A histidine on one helix of the ribonuclease VapC is the landmark of this binding site. Beside it lies a hydrophobic patch of leucines, a valine and a phenylalanine, bordered by charged side chains. The target is a bacterial protein, and the binder is a nanobody.

Target sequence: MRLLLDTNVLSEVTKPRPDEAVLKWLHGLDEDRTFISIVSIAEIRRGVALMDAGRKRGALDEWLTYDLPQRFENRIIPVEGPVASAWGDLMALAKRSGRGLASMHGLIAATAVAHQLTLATRNTKDFEGFGIDIVDPWGV

Starting nanobody: QVQLVETGGGLVQPGGSLRLSCTASGFTYRFFVGTWYRQAPGKQRELVAVIYLIDGSTNYTDSVRGRFTISRDNTKNMVYLQMNSLKPEDTAVYYCNVGLFGSWGQGTQVTVSS

Residues are numbered sequentially along each chain, without an antibody numbering scheme. Every structure and outcome here is computed, and nothing has been measured in an assay.

In the starting model, the target's His27 is surrounded by the binder's framework and CDR3 loop, while the binder's Leu100 and Phe101 lie against the hydrophobic patch. Each variant is made from the running best, initially this starting design, and its changes carry forward only if it is predicted to bind better.

Should we expect aspartate in place of Asn59 to leave binding intact, or change it?

Prediction: change it, for the worse. In CDR2, Asn59 hydrogen-bonds to the target's Glu20. Aspartate gives up that bond and forms a salt bridge with the target's Arg17. The likely trouble is that it replaces a hydrogen-bond donor with a negative charge close to a glutamate.

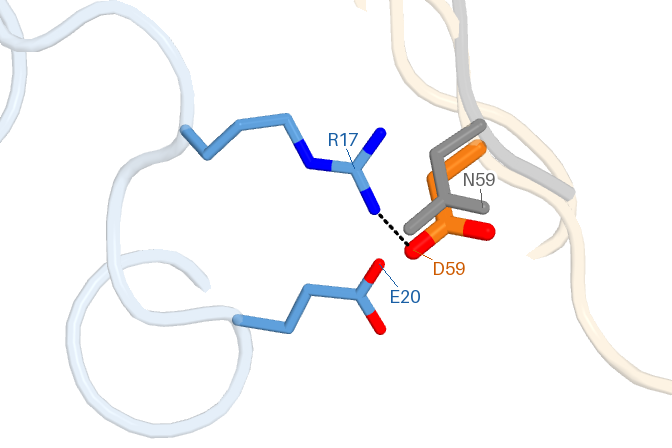
Aspartate in place of Asn59 near the target's Arg17 and Glu20, with the old side chain gray, the new one orange and target residues blue. These views use one predicted model apiece and draw its polar contacts as dashes; some don't hold up in repeat predictions, and the text doesn't count them.

Is serine in place of Thr28 harmful or helpful to the complex?

Prediction: neither, it is roughly neutral. This CDR1 threonine only grazes the target's Gln70, and serine brushes Gln70 and Asp67 just as lightly. The missing methyl group apparently had little to do.

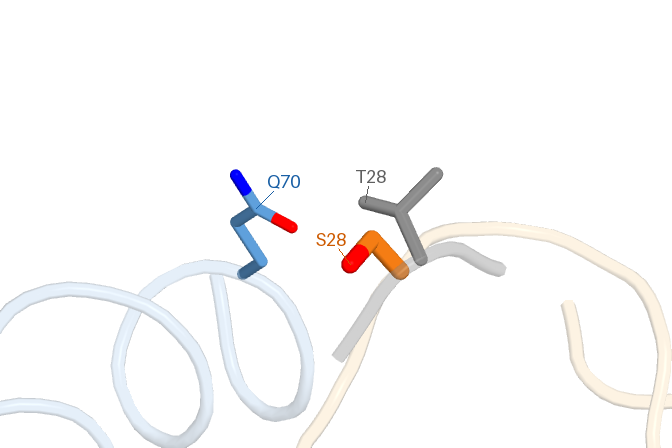
Serine in place of Thr28, beside the target's Gln70.

Is glutamate in place of Thr58, together with phenylalanine in place of Leu100, an upgrade?

Prediction: no, more of a sidegrade. Thr58 in CDR2 hardly reaches the target's Arg17, and glutamate finds no steady partner. Leu100 rests on the target's Val13 and Phe72; phenylalanine keeps these and extends to Leu5, Leu10 and Leu26. Meanwhile the binder's Phe101 loses touch with Leu5, so the rings may be sharing limited room.

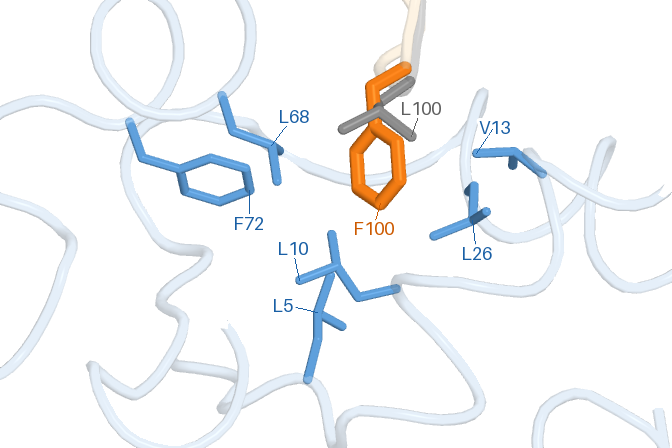
Phenylalanine in place of Leu100, among the target's Leu5, Leu10, Val13, Leu26, Leu68 and Phe72.

With lysine in place of both Arg30 and Leu100, is the binder better than the running best?

Prediction: no, it is a far poorer binder. Arg30 in CDR1 normally forms salt bridges with the target's Glu62 and Asp67, and Leu100 covers hydrophobic surface. The variant cannot be placed reliably on the target, so its contacts are unknown. Burying a charge at position 100 is a plausible cost, but the two changes cannot be separated.

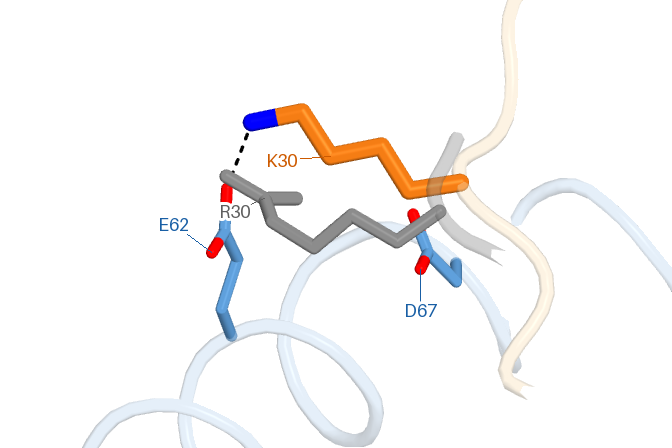
Lysine in place of Arg30, with the target's Glu62 and Asp67.

Which way does binding move with arginine in place of Phe101?

Prediction: sharply downward. Phe101 in CDR3 nestles among the target's Leu5, Leu29, Glu31, Thr34 and Phe72. With arginine, no dependable binding arrangement emerges. Despite the nearby glutamate, this largely hydrophobic pocket probably suits a long, charged side chain poorly.

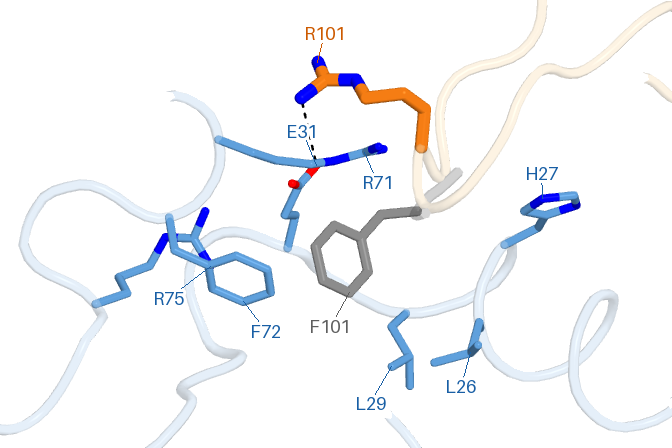
Arginine in place of Phe101, with target residues including Leu29, Glu31, Phe72 and Arg75.

Does tryptophan in place of Phe101 leave binding unchanged?

Prediction: no, binding drops steeply. Tryptophan is aromatic like the phenylalanine that meets the target's Leu5 and Phe72, yet the model again fails to settle on a complex. The double ring may simply be too bulky, which suggests that size matters here alongside hydrophobicity.

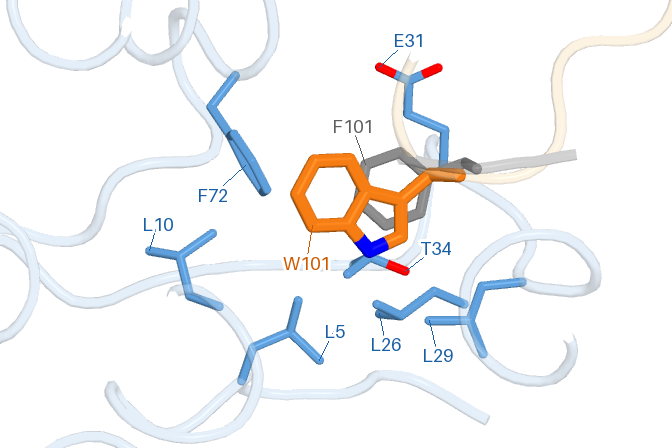
Tryptophan in place of Phe101, with target residues including Leu5, Leu29, Thr34 and Phe72.

Should threonine in place of Val50 and alanine in place of Ser57 alter binding?

Prediction: they leave it about as it was. Both positions are in CDR2. Threonine, similar in shape to valine, keeps the same faint contact with the target's Glu20 and Leu23. Ser57 skims the target's Pro16 and Arg17, while alanine skims only Pro16. Neither position seems to bear much load.

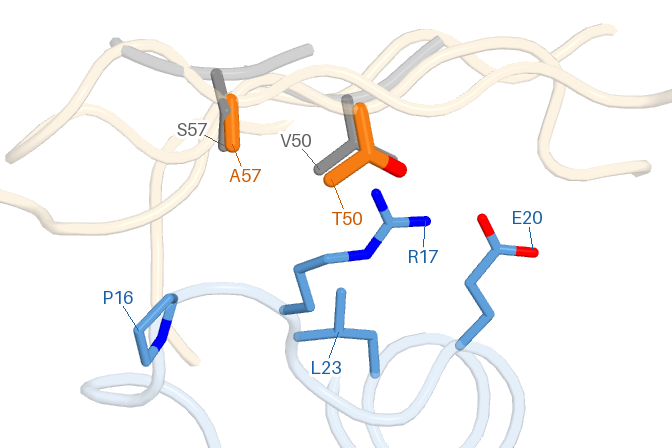
Threonine in place of Val50 and alanine in place of Ser57, near the target's Pro16, Arg17, Glu20 and Leu23.

Does alanine in place of Ser57, on its own, help or harm the complex?

Prediction: neither. Where serine made only glancing contact, alanine now sits against the target's Arg17, and the binder's Asp55 gains a salt bridge to that arginine. These additions bring no clear benefit, perhaps because exposed contacts compete with water.

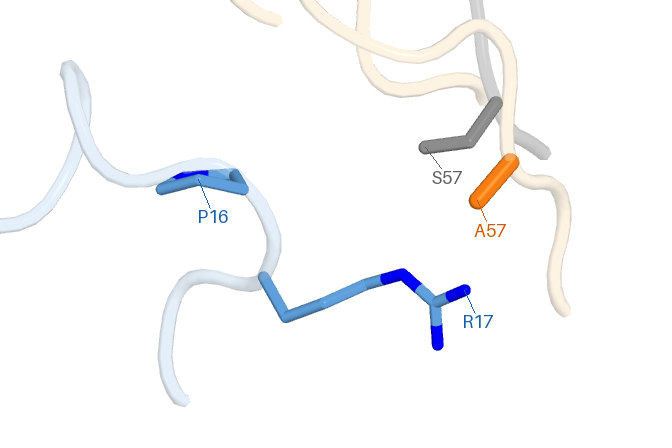
Alanine in place of Ser57, beside the target's Pro16 and Arg17.

Is lysine in place of Arg30, with leucine in place of Asn59, an upgrade?

Prediction: no, a downgrade. The modelled complex is too uncertain to show new contacts. Lysine retains the charge that Arg30 offers the target's Glu62 and Asp67, but lacks its broad hydrogen-bonding head, and leucine cannot reproduce Asn59's bond to the target's Glu20. Either change could be responsible.

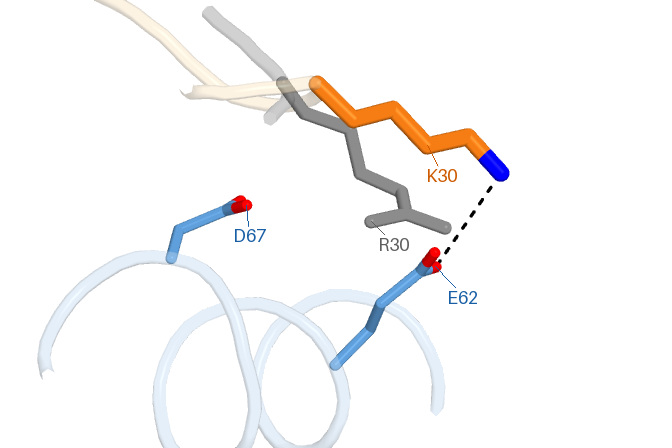
Lysine in place of Arg30, shown with the target's Glu62 and Asp67.

Does asparagine in place of Leu100 make a better binder than the running best?

Prediction: no, a poorer one. Asparagine is close to leucine in size but polar, and the variant has no trustworthy placement on the target. The target's Val13 and Phe72, which leucine covers, offer an amide no side-chain hydrogen bonds, probably making it costly to bury.

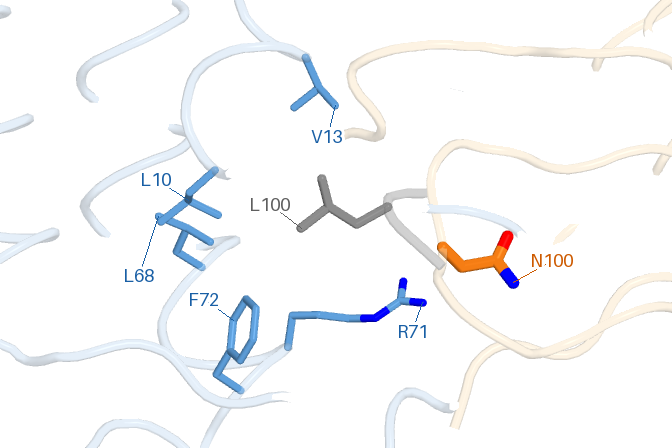
Asparagine in place of Leu100, laid onto the earlier design's pose near the target's Leu10, Val13, Leu68, Arg71 and Phe72.

In which direction does arginine in place of Asn97 shift binding?

Prediction: in neither. At the base of CDR3, both side chains lean on the target's His27. Elsewhere, the binder's Arg45 and Phe101 gain backbone hydrogen bonds with the target's Lys24 and Arg71, respectively, while Gly102 loses its bond to His27 and Phe101 leaves Leu5. The gains and losses appear to cancel.

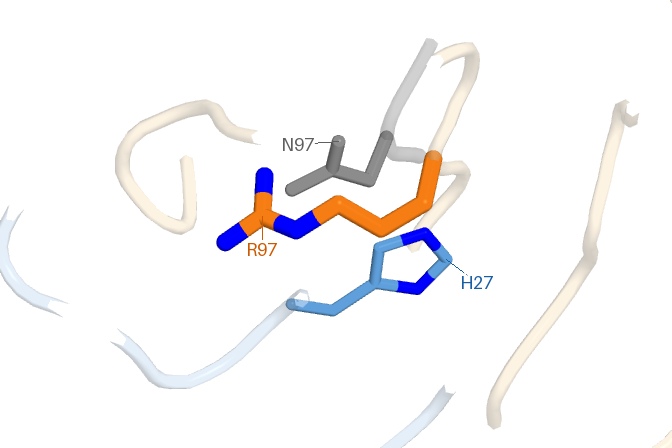
Arginine in place of Asn97, next to the target's His27.

Is binding unchanged with threonine in place of Leu100?

Prediction: no, it goes down. Threonine loses leucine's hold on the target's Val13 and Phe72, and only brushes Leu26, His27 and Arg71. The binder's Gly99 also loses its backbone hydrogen bond to His27, and Phe101 shifts away from the target's Leu29 and Thr34. A short, polar side chain seems unable to anchor the loop here.

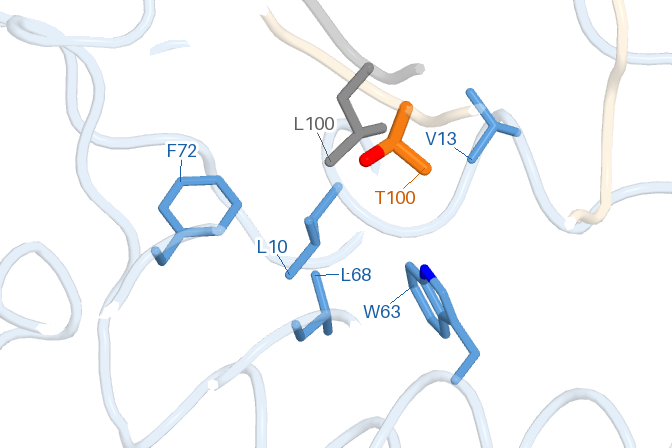
Threonine in place of Leu100, with the target's Leu10, Val13, Trp63, Leu68 and Phe72.

Should we expect leucine in place of Phe32 to leave binding intact, or change it?

Prediction: change it, for the better. Phe32 in CDR1 lies against the target's Thr14, Leu60 and Trp63. Leucine keeps all of these and adds Val13, suggesting that a smaller, branched side chain fits more snugly. The binder's Tyr52 also moves from the target's Arg17 and Pro18 toward Thr14 and Lys15, hydrogen-bonding to the backbone of Thr14. This variant becomes the running best.

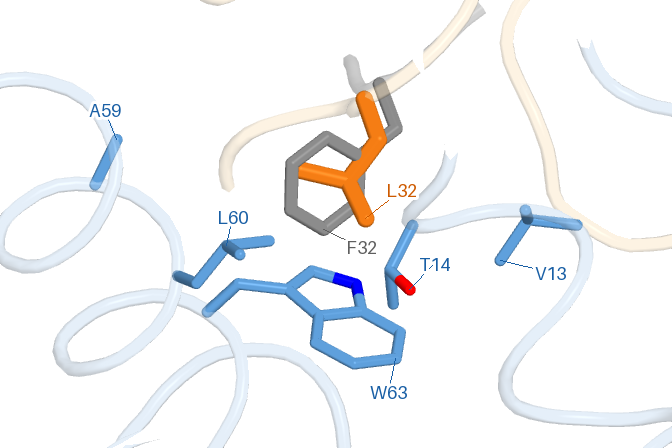
Leucine in place of Phe32, among the target's Val13, Thr14, Ala59, Leu60 and Trp63.

Are leucine in place of Phe101 and alanine in place of Gly102 harmful or helpful?

Prediction: helpful. Leu101 gives up the ring's contacts with the target's Leu5, Leu29 and Thr34, keeps Glu31 and Phe72, and gains packing and a backbone hydrogen bond with Arg71. Ala102 rests on the target's His27, replacing glycine's backbone bond to it. The binder's Leu100 now reaches the target's Leu26, although Arg30 loses its backbone bond to Asp67.

A compact hydrophobic residue at 101 may let CDR3 settle more comfortably, consistent with the arginine and tryptophan results, but the credit belongs to the pair. Both join Leu32 in the running best.

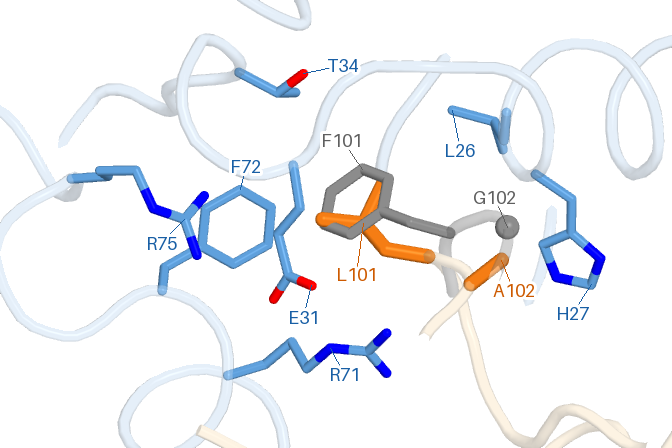
Leucine in place of Phe101 and alanine in place of Gly102, with target residues including His27, Glu31, Arg71 and Phe72.

Is tyrosine in place of Phe31, with glutamate in place of Asp55, an upgrade?

Prediction: yes, an upgrade. Either ring at position 31 in CDR1 only grazes the target's Asp67. In CDR2, Asp55 scarcely reaches the target's Pro16, whereas the longer glutamate lies against it and forms a salt bridge with the target's Lys56. That extra reach is an appealing explanation, though neither change is tested alone. Both carry forward.

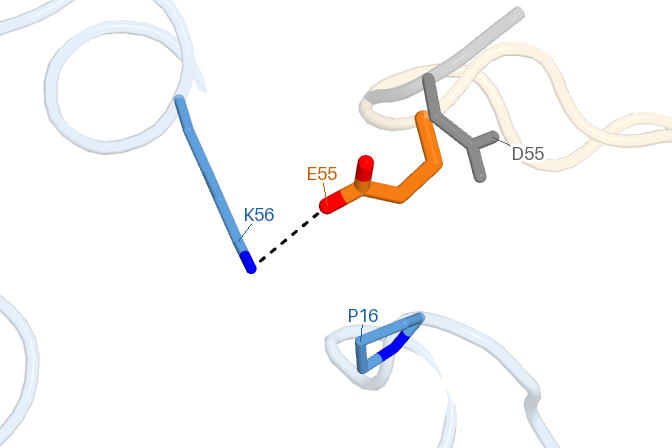
Glutamate in place of Asp55, with the target's Pro16 and Lys56.

Do asparagine in place of Tyr52 and threonine in place of Ser57 beat the running best?

Prediction: no, the two designs are on par. Tyr52 now rests on the target's Pro18, and asparagine trades this for packing on Pro16 and hydrogen bonds to the backbone of Lys15 and Pro16. Threonine, unlike the loosely touching serine, bonds to the Pro16 backbone and meets the target's Arg17. Elsewhere, the binder's Val2 and Val98 lose their contacts with the target's Arg71, which may offset these gains.

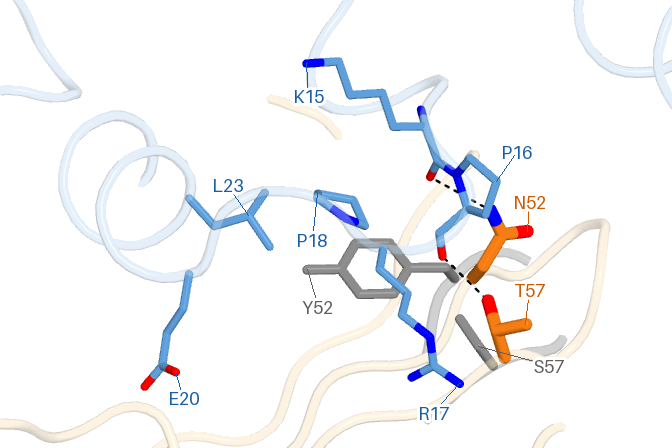
Asparagine in place of Tyr52 and threonine in place of Ser57, near target residues including Lys15, Pro16, Arg17 and Pro18.

Which way does binding move with proline in place of Phe27 and glycine in place of Asn59?

Prediction: downward. The binder's Phe27 only skims the target's Asp67, and proline similarly skims Gln70. Glycine loses both the hydrogen bond and the packing that Asn59 makes with the target's Glu20. That loss fits the other variants at position 59, though proline could also be straining CDR1.

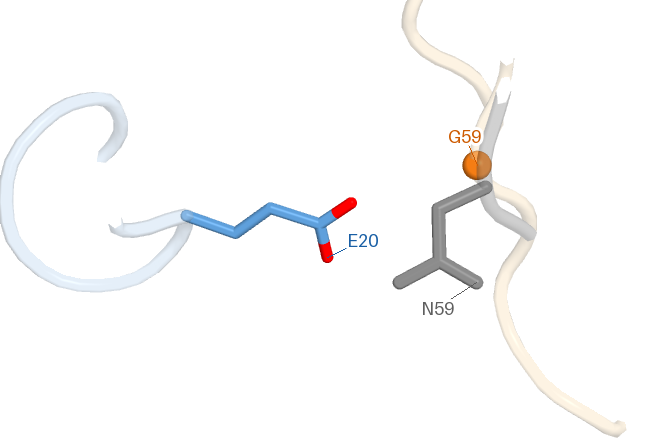
Glycine in place of Asn59, beside the target's Glu20.

The overall best design carries Tyr31, Leu32, Glu55, Leu101 and Ala102. It is predicted to bind far better than the starting nanobody, with a confidently modelled interface.

Final sequence: QVQLVETGGGLVQPGGSLRLSCTASGFTYRYLVGTWYRQAPGKQRELVAVIYLIEGSTNYTDSVRGRFTISRDNTKNMVYLQMNSLKPEDTAVYYCNVGLLASWGQGTQVTVSS

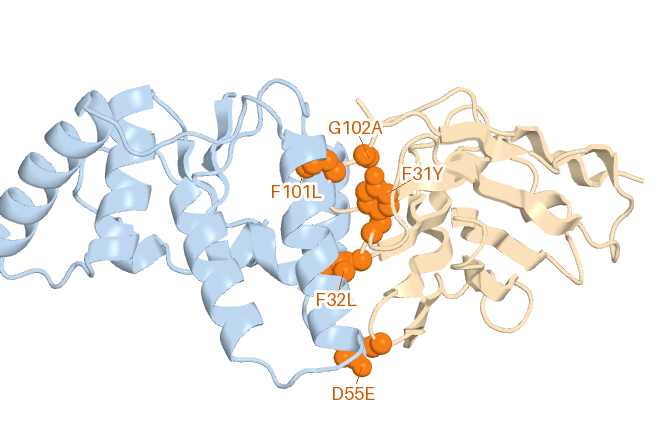
The whole final complex, with the target pale blue, the binder pale orange and side chains that differ from the start as orange spheres.

Against this target, the predictions favor hydrophobic side chains of modest size at the core. Leucine at binder position 32 fits against the target's Val13, Leu60 and Trp63. Position 100 needs a substantial nonpolar residue facing the target's Val13 and Phe72: leucine serves, and phenylalanine appears tolerated. Position 101 does best as leucine, paired with Ala102, which joins the binder's Tyr37 and Gly99 around the target's His27.

Around that core, the predictions favor matched polar partners: the binder's Asn59 for the target's Glu20, Arg30 for Glu62, and Glu55 for Lys56, although the evidence for the last two comes only from paired changes. They argue against polar or charged residues at 100, arginine or tryptophan at 101, and aspartate at 59. The changes tried at 28, 50, 57 and 97 make little predicted difference, even when they add contacts.